# Shaping a minibinder against flavodoxin

The target is a flavodoxin from Gammaproteobacteria, one of a family of small proteins that carry electrons on a flavin cofactor.

Target sequence: MKKIGIFYGSDTGNTEKIAYKIHKQLGKNNSKIFDISDSSLKKIKKFNILFFGIPTWYYGELQCDWPDSLSILKKIDLKNKIIALFGCGDQKDYSEYFCDSIGIMYDILKKKNAKLVGKWSTKNYKYEYSKAQKNKSYFFGLPIDEDNQSKLTNKRIKKWLQLVIQEINNILKNNFLHK

Starting binder, a helical design of 73 residues: GISKEEYDKRVEEYKELMRDAVKAGDKKKLVEIFKEFEAFVKSYIDESSGSDKDGAENELQMLRAFVEVILNE

This is the structural model for those sequences.
């Protein structure tokens, strides 16, 4: 039974690599993975539990590079969908824009009344600024840095998925067992 | 076929039975009720179109996910 949809941006080899690691750790029977460049974004409506992999671009105007995807997202009812965000960035060489796409997407999805999960501690990252921060303690999603901290990637993904699944399970239980 | 209103009423009745089974710790009963619920919703899906069909499909998916969480505890 494939109840989890993983959607990632196509332009970065790193974001694709991380998306496939997540898919593997969730299990191929539990998730289905989509490259949004394949016009697959309309399939979001088929899933109530979603992971979005969002590349952060170099240029400082770190808009999500999902232009047609954003048009489609604006038309989809995202209320009650549970969404976790991840993305790749370079905290050293792009220290002032570190994984900004996570923050940009978070704001869009929050306005669409999605249930956002998967906050991640800022501990052991070193950067100047990130739109992905809610506060000094955590990011809105999982930043991965294959350029400077690649040795941490597998451990970060494993722990993050454990926390995300726990959050999802708590939401499912609370929503159904609500008095 | 049944009306949307009748469908919604039956869905809430199934949900209450499932809540009772969970409170009792009775996983076998939960599975029995869910199988009946699943058959009922699939029948409604087959007779429905548009937003009613989409809504019923999403509801079945969410309930299935919930039941799986309880069974794995």
């Amino acid at each position: 039974m494939k109840k989890i949809g993983i959607f990632y941006g196509s332009d970065t080899g790193n974001t694709e690599k991380i998306a496939y690691k997540i898919h593997k750790q969730l299990g191929k029977n539990n998730s289905k993975i989509f490259d949004i460049s394949d016009s697959s974004l309309k399939k979001i409506k088929k899933f109530n539990i979603l992971f979005f992999g969002i590349p952060t671009w170099y240029y400082g105007e770190l808009q999500c590079d999902w232009p047609d995807s954003l048009s489609i997202l604006k038309k989809i009812d995202l209320k009650n969908k549970i969404i976790a965000l991840f993305g790749c960035g370079d905290q050293k060489d792009y220290s002032e824009y570190f994984c900004d796409s996570i923050g940009i997407m978070y704001d869009i999805l929050k306005k669409k009344n999605a249930k956002l999960v998967g906050k991640w501690s800022t501990k052991n990252y070193k950067y100047e600024y990130s739109k992905a921060q809610k506060n000094k303690s955590y990011f809105f999603g999982l930043p991965i840095d294959e350029d400077n901290q690649s040795k941490l990637t597998n451990k970060r993904i494993k722990k993050w998925l454990q926390l995300v699944i726990q959050e999802i399970n708590n939401i499912l239980k609370n929503n159904f067992l609500h008095k | 076929g049944i009306s949307k209103e009748e469908y919604d009423k039956r869905v809430e009745e199934y949900k209450e039975l499932m809540r009772d089974a969970v409170k009792a710790g009775d996983k076998k009963k939960l599975v029995e009720i869910f199988k009946e619920f699943e058959a009922f919703v699939k029948s409604y899906i087959d007779e429905s179109s548009g937003s009613d069909k989409d809504g019923a499909e999403n509801e079945l998916q969410m309930l299935r996910a919930f039941v799986e969480v309880i069974l794995n505890e």

The site lies along the target's C-terminal helix, where the hydrophobic L172, F176 and L177 sit among the polar N169, K173 and N175. Nearby are the target's loop residues K3, K46, F47, N48 and D77, and the strand residue I49.

Nothing here is measured; every structure and outcome is a prediction. Each mutant is built from and compared with the best design so far, called the template.

## F66M

Problem: What happens when a flexible methionine replaces a phenylalanine in binder helix 3?

Solution: F66M is predicted to diminish binding. The original ring rests against target K173, F176 and L177. The mutant cannot be placed reliably on the target, so its contacts are unknown, but a thin chain probably covers this patch less well than a broad ring. The template keeps F66.

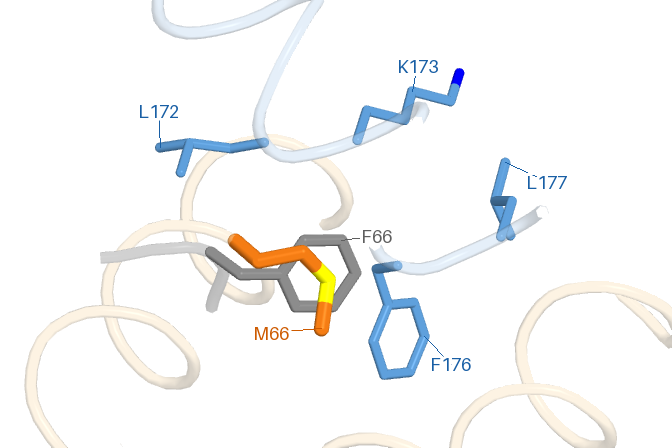
F66M, with the old side chain in gray, the new one in orange, and target L172, K173, F176 and L177 in blue. These views use one predicted model apiece and draw its polar contacts as dashes; some don't hold up in repeat predictions, and the text doesn't count them.

## Q61M

Problem: Can methionine stand in for a glutamine of similar length in helix 3?

Solution: Q61M is expected to hurt badly. Binder Q61 hydrogen-bonds to the backbone of target K46 and N48, and also to the N48 side chain. Methionine has no amide to make those bonds, a likely reason for the loss, although the mutant yields no trustworthy arrangement to inspect. Q61 stays.

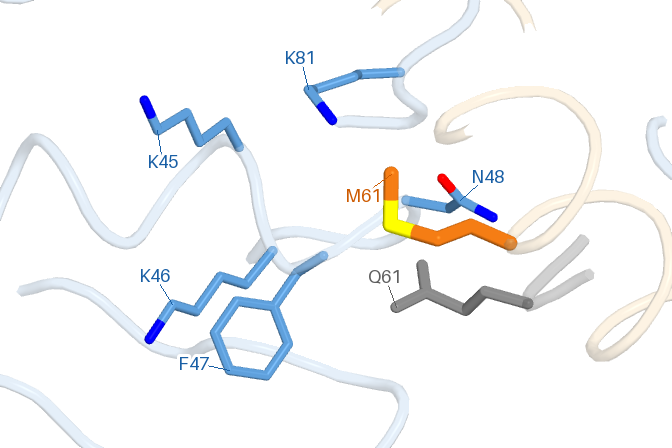
Q61M beside target K46, F47 and N48.

## V69L

Problem: How does a slightly larger hydrophobic residue fare near the end of helix 3?

Solution: V69L is predicted to diminish binding sharply. Valine lies against target N169 and K173, while with leucine the binder's position becomes uncertain. The extra carbon may be hard to accommodate in this particular template, but there are no dependable contacts to confirm that. The change is dropped.

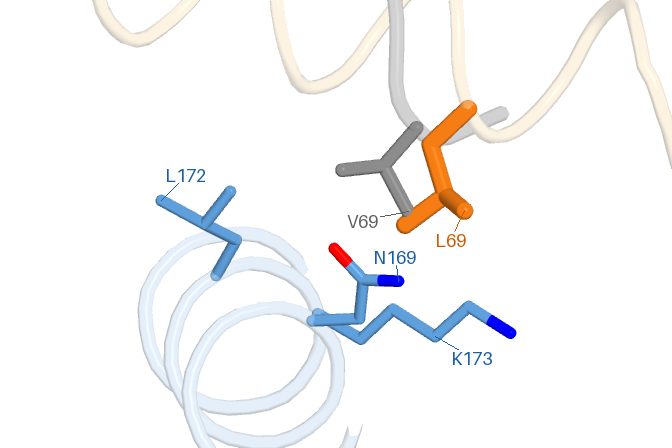
V69L near target N169, L172 and K173.

## M18L/R64Q

Problem: What comes of pairing a leucine in helix 1 with a glutamine in helix 3?

Solution: M18L/R64Q is predicted to boost binding, and both changes enter the template. Binder M18 leans on target F176, whereas L18 only grazes F176 and L177. Neither residue at position 64 holds a lasting target contact. Binder R19 also loses its packing and backbone hydrogen bond with target F176. These contacts do not explain the gain, and neither change can be credited alone.

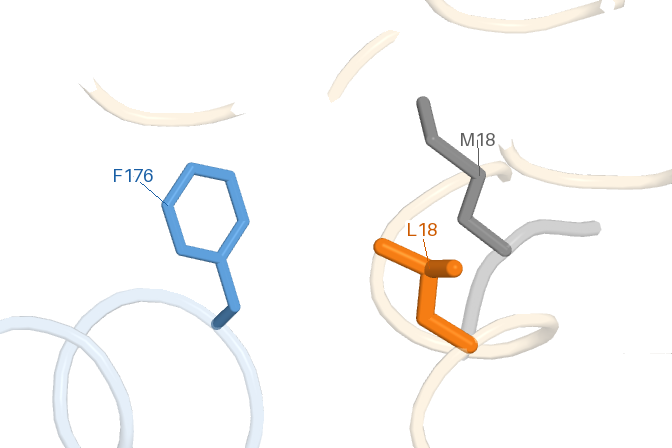
M18L next to target F176.

## E12Q

Problem: Does removing a negative charge from helix 1 matter?

Solution: E12Q leaves predicted binding about the same. Neither glutamate nor glutamine engages the target consistently here, which fits the lack of an effect. The template retains E12.

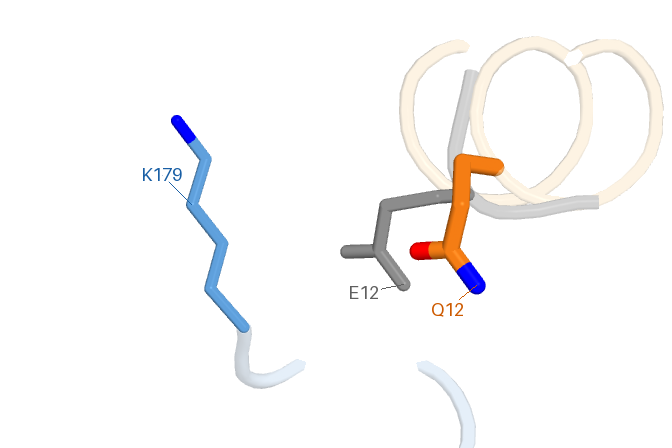
E12Q shown with target K179.

## R19Y

Problem: What if an arginine in helix 1 becomes an aromatic tyrosine?

Solution: R19Y is expected to hurt a great deal, so R19 remains. Arginine touches target L177, and tyrosine touches both L177 and K179. The contacts alone do not account for the drop. Perhaps the position needs arginine's charge or flexibility; in any case, reaching more of the target is no guarantee of improvement.

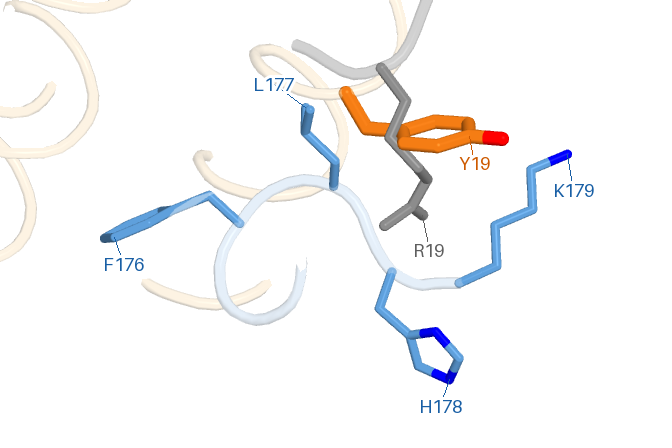
R19Y alongside target F176, L177, H178 and K179.

## A65Q

Problem: What follows when a small alanine in helix 3 grows into glutamine?

Solution: A65Q is expected to help and is carried forward. Alanine sits against target K3 and L172. Glutamine meets target I49 and L172 and hydrogen-bonds to N48, plausibly because its carbon stem and polar tip suit this mixed surface.

Elsewhere, binder K15 gains a hydrogen bond to the backbone of target N175, binder E59 settles against target F176, and binder Q61 against target N48. The backbone of binder N58 gives up its bond to target N48.

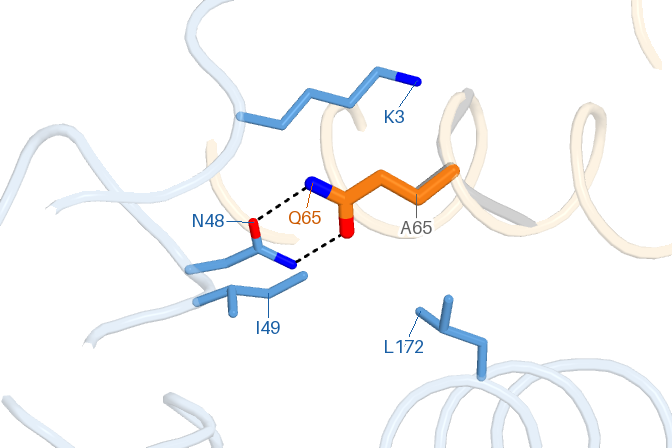
A65Q among target K3, N48, I49 and L172.

## E59M

Problem: How does exchanging a helix 3 glutamate for a nonpolar methionine play out?

Solution: With E59M, binding is predicted to stay roughly level. Both side chains lie against target F176, while binder L18 loses its contact with that ring. Glutamate's carbon stem may already supply the packing this position can offer. The template is unchanged.

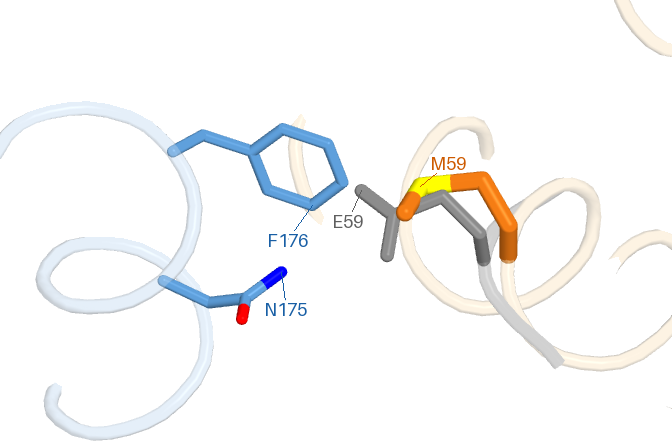
E59M near target N175 and F176.

## V69L on the M18L/R64Q/A65Q template

Problem: What does leucine at binder position 69 do in this background?

Solution: This time V69L is predicted to boost binding, and it joins the template. Here valine reaches only target N169, and the longer leucine spans N169 and K173, although binder L18 loses contact with target F176.

The same change is expected to hurt badly in the starting design, where valine already touches both residues. The intervening changes may shift helix 3 enough to make room for leucine. A verdict on a change belongs to the template in which it is tested.

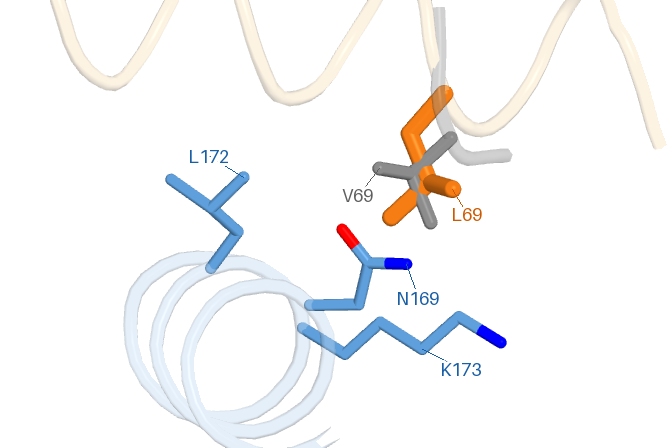
V69L with target N169, L172 and K173.

## M62R

Problem: Can a charged arginine take the place of methionine in the middle of helix 3?

Solution: M62R is predicted to diminish binding greatly and is discarded. Methionine nestles against target L172, N175 and F176. Arginine keeps F176 but trades the other two for packing and a hydrogen bond with target N48. Helix 1 contacts also rearrange, with binder V22 leaving target L177. The new bond probably cannot repay the cost of putting a charge on a largely hydrophobic patch.

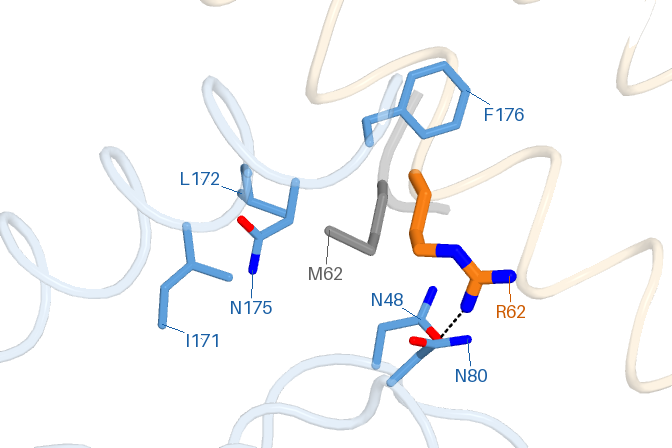
M62R amid target N48, L172, N175 and F176.

## F37L

Problem: What is the effect of trimming a helix 2 phenylalanine to leucine?

Solution: F37L is expected to hurt severely. Binder F37 reaches target F176, but leucine makes no stable contact with the target, and binder E59 loses touch with F176 as well. The larger aromatic side chain seems to complete a pocket around the target's ring. F37 is kept.

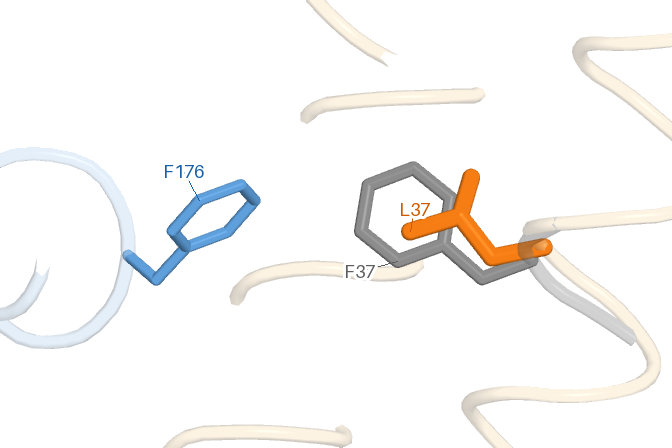
F37L and target F176.

## E59L

Problem: How does a branched hydrophobic residue do at position 59 of helix 3?

Solution: E59L makes little difference to predicted binding. Leucine preserves the contact with target F176 but lacks the hydrogen bond that glutamate makes to target N175 in this template. Taken with E59M, this suggests a tolerant position where that bond is dispensable. E59 stays.

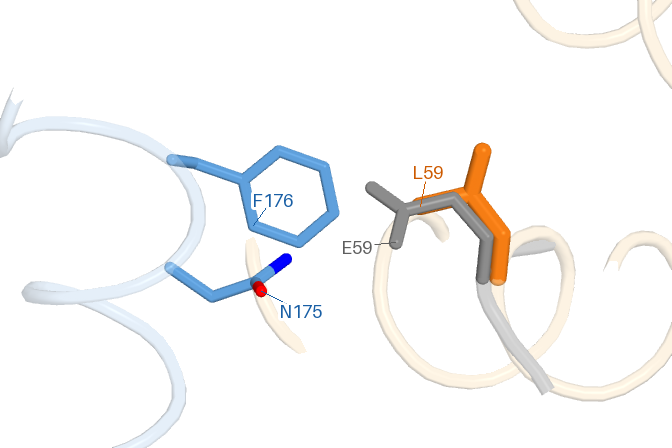
E59L beside target N175 and F176.

## L63V

Problem: Is a shorter valine interchangeable with leucine in helix 3?

Solution: L63V is predicted to diminish binding steeply, and the template keeps L63. Both residues touch target F176, but the surroundings change. Binder F37 loses that ring, and binder K15 loses its bond to the backbone of target N175. New contacts from binder R19 to target F176, and from binder N58 to target K45 and N48, evidently do not compensate. Valine branches close to the backbone and is less suited to helices, so it may distort the pocket.

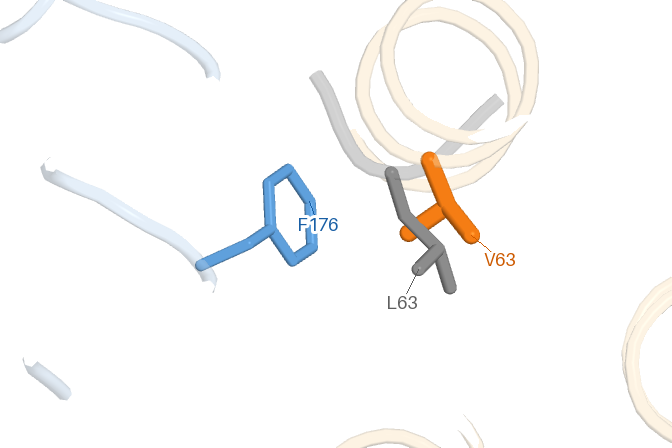
L63V next to target F176.

## Q61E/L69Y

Problem: What happens when helix 3 receives a glutamate and a tyrosine together?

Solution: Q61E/L69Y is expected to hurt substantially, and neither change is adopted. Binder E61 still touches target N48 but loses F47 and the hydrogen bonds to the K46 and N48 backbone. Unlike glutamine, a charged glutamate cannot donate such bonds. Binder Y69 holds target N169 but loses K173, and binder Q65 loses its bond to target N48 and its contact with L172. Either change, or both, could be responsible.

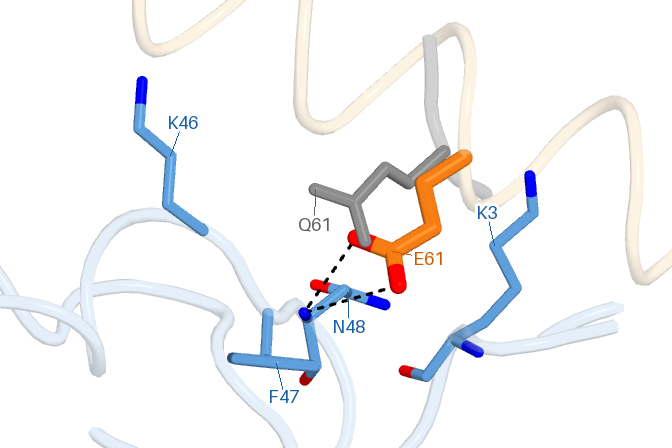
Q61E with target K3, K46, F47 and N48.

## L69M

Problem: Does an unbranched methionine serve as well as leucine near the end of helix 3?

Solution: L69M is predicted to diminish binding. Both side chains meet target N169 and K173, and binder K15 even gains packing against target N175, so the contacts offer no clear explanation. Methionine's greater flexibility may make it costlier to hold in place. L69 remains.

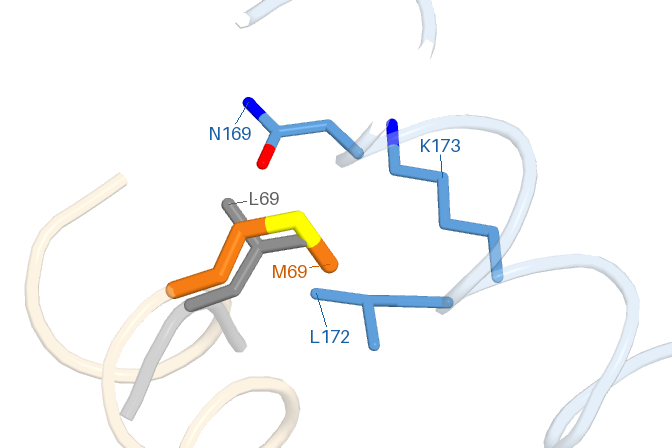
L69M near target N169, L172 and K173.

## Q64R

Problem: What if position 64 in helix 3 returns to its original arginine?

Solution: Q64R is expected neither to help nor to hurt, so Q64 stays. Neither residue has a persistent partner on the target. This hints that M18L matters more in the earlier M18L/R64Q pair, though the template has changed in between.

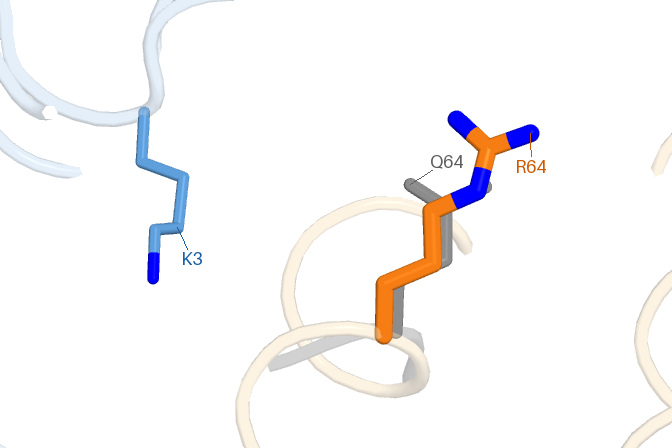
Q64R shown with target K3.

## Q65T/E73Y

Problem: How does the binder respond to threonine in helix 3 plus tyrosine at its C-terminal tip?

Solution: Q65T/E73Y is predicted to diminish binding by a wide margin and is set aside. Threonine retains contact with target K3 and L172 but loses I49 and the hydrogen bond to N48, while binder M62 picks up contact with target N48. Binder E73 forms a salt bridge with target K173, which the uncharged tyrosine merely brushes. Two polar interactions vanish at once, so their shares of the loss cannot be separated.

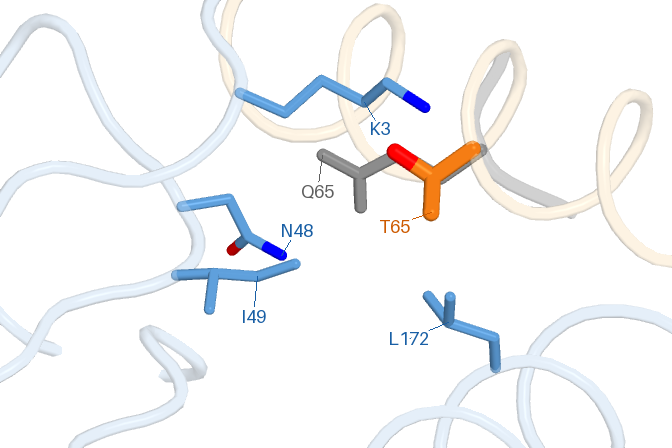
Q65T among target K3, N48, I49 and L172.

## S51E

Problem: What does a negative charge do near the start of helix 3?

Solution: Predicted binding is essentially unchanged by S51E. Serine only skims target D77, and glutamate forms no regular target contact, so the two acids probably stay far enough apart to matter little. The template keeps S51.

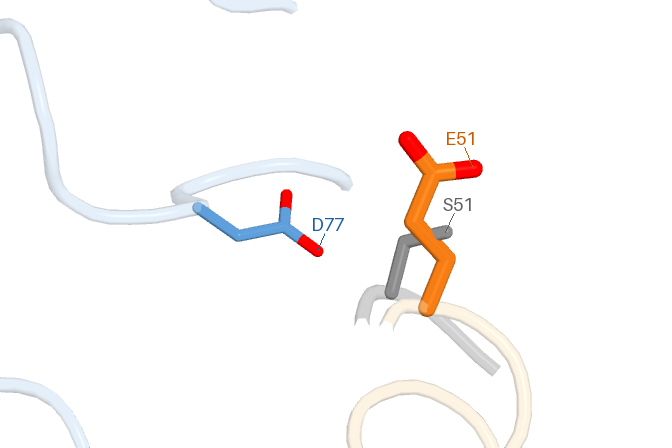
S51E and target D77.

## The resulting design: M18L/R64Q/A65Q/V69L

The best design overall carries these four changes. It is predicted to bind far better than the starting design, and its interface is modelled with confidence.

Final sequence: GISKEEYDKRVEEYKELLRDAVKAGDKKKLVEIFKEFEAFVKSYIDESSGSDKDGAENELQMLQQFVELILNE

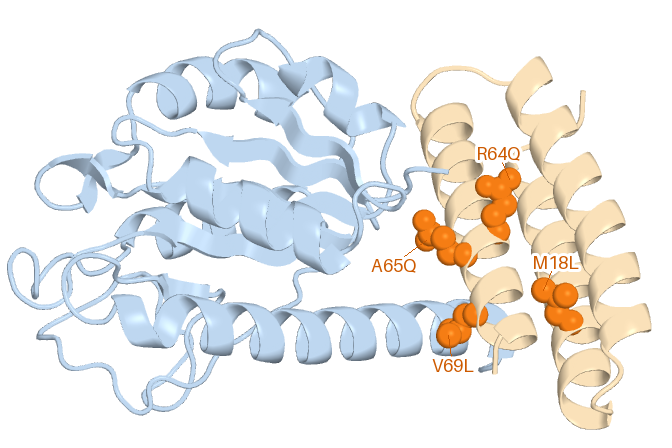
The whole final complex, with the target in pale blue, the binder in pale orange and the side chains that differ from the start as orange spheres.

## What this target wants from a binder

The predictions favor a close-fitting hydrophobic pocket around target F176, extending over L172 and L177. On the binder, that means aromatic rings at 37 and 66, methionine at 62 and leucine at 63. Helix 1 lines the edge, where arginine is preferred to tyrosine at 19.

Beside this pocket, the models favor glutamines at binder positions 61 and 65, hydrogen-bonding to the target's K46 to N48 loop. At binder position 69, leucine does best against target N169 and K173, but only with the other adopted changes in place. The salt bridge from binder E73 to target K173 looks worth keeping, though it is never tested alone.

Binder positions 12, 51, 59 and 64 tolerate the single changes tried. The predictions argue against shrinking the side chains around target F176, placing a charge at binder position 62, or giving up the amides that face the target loop.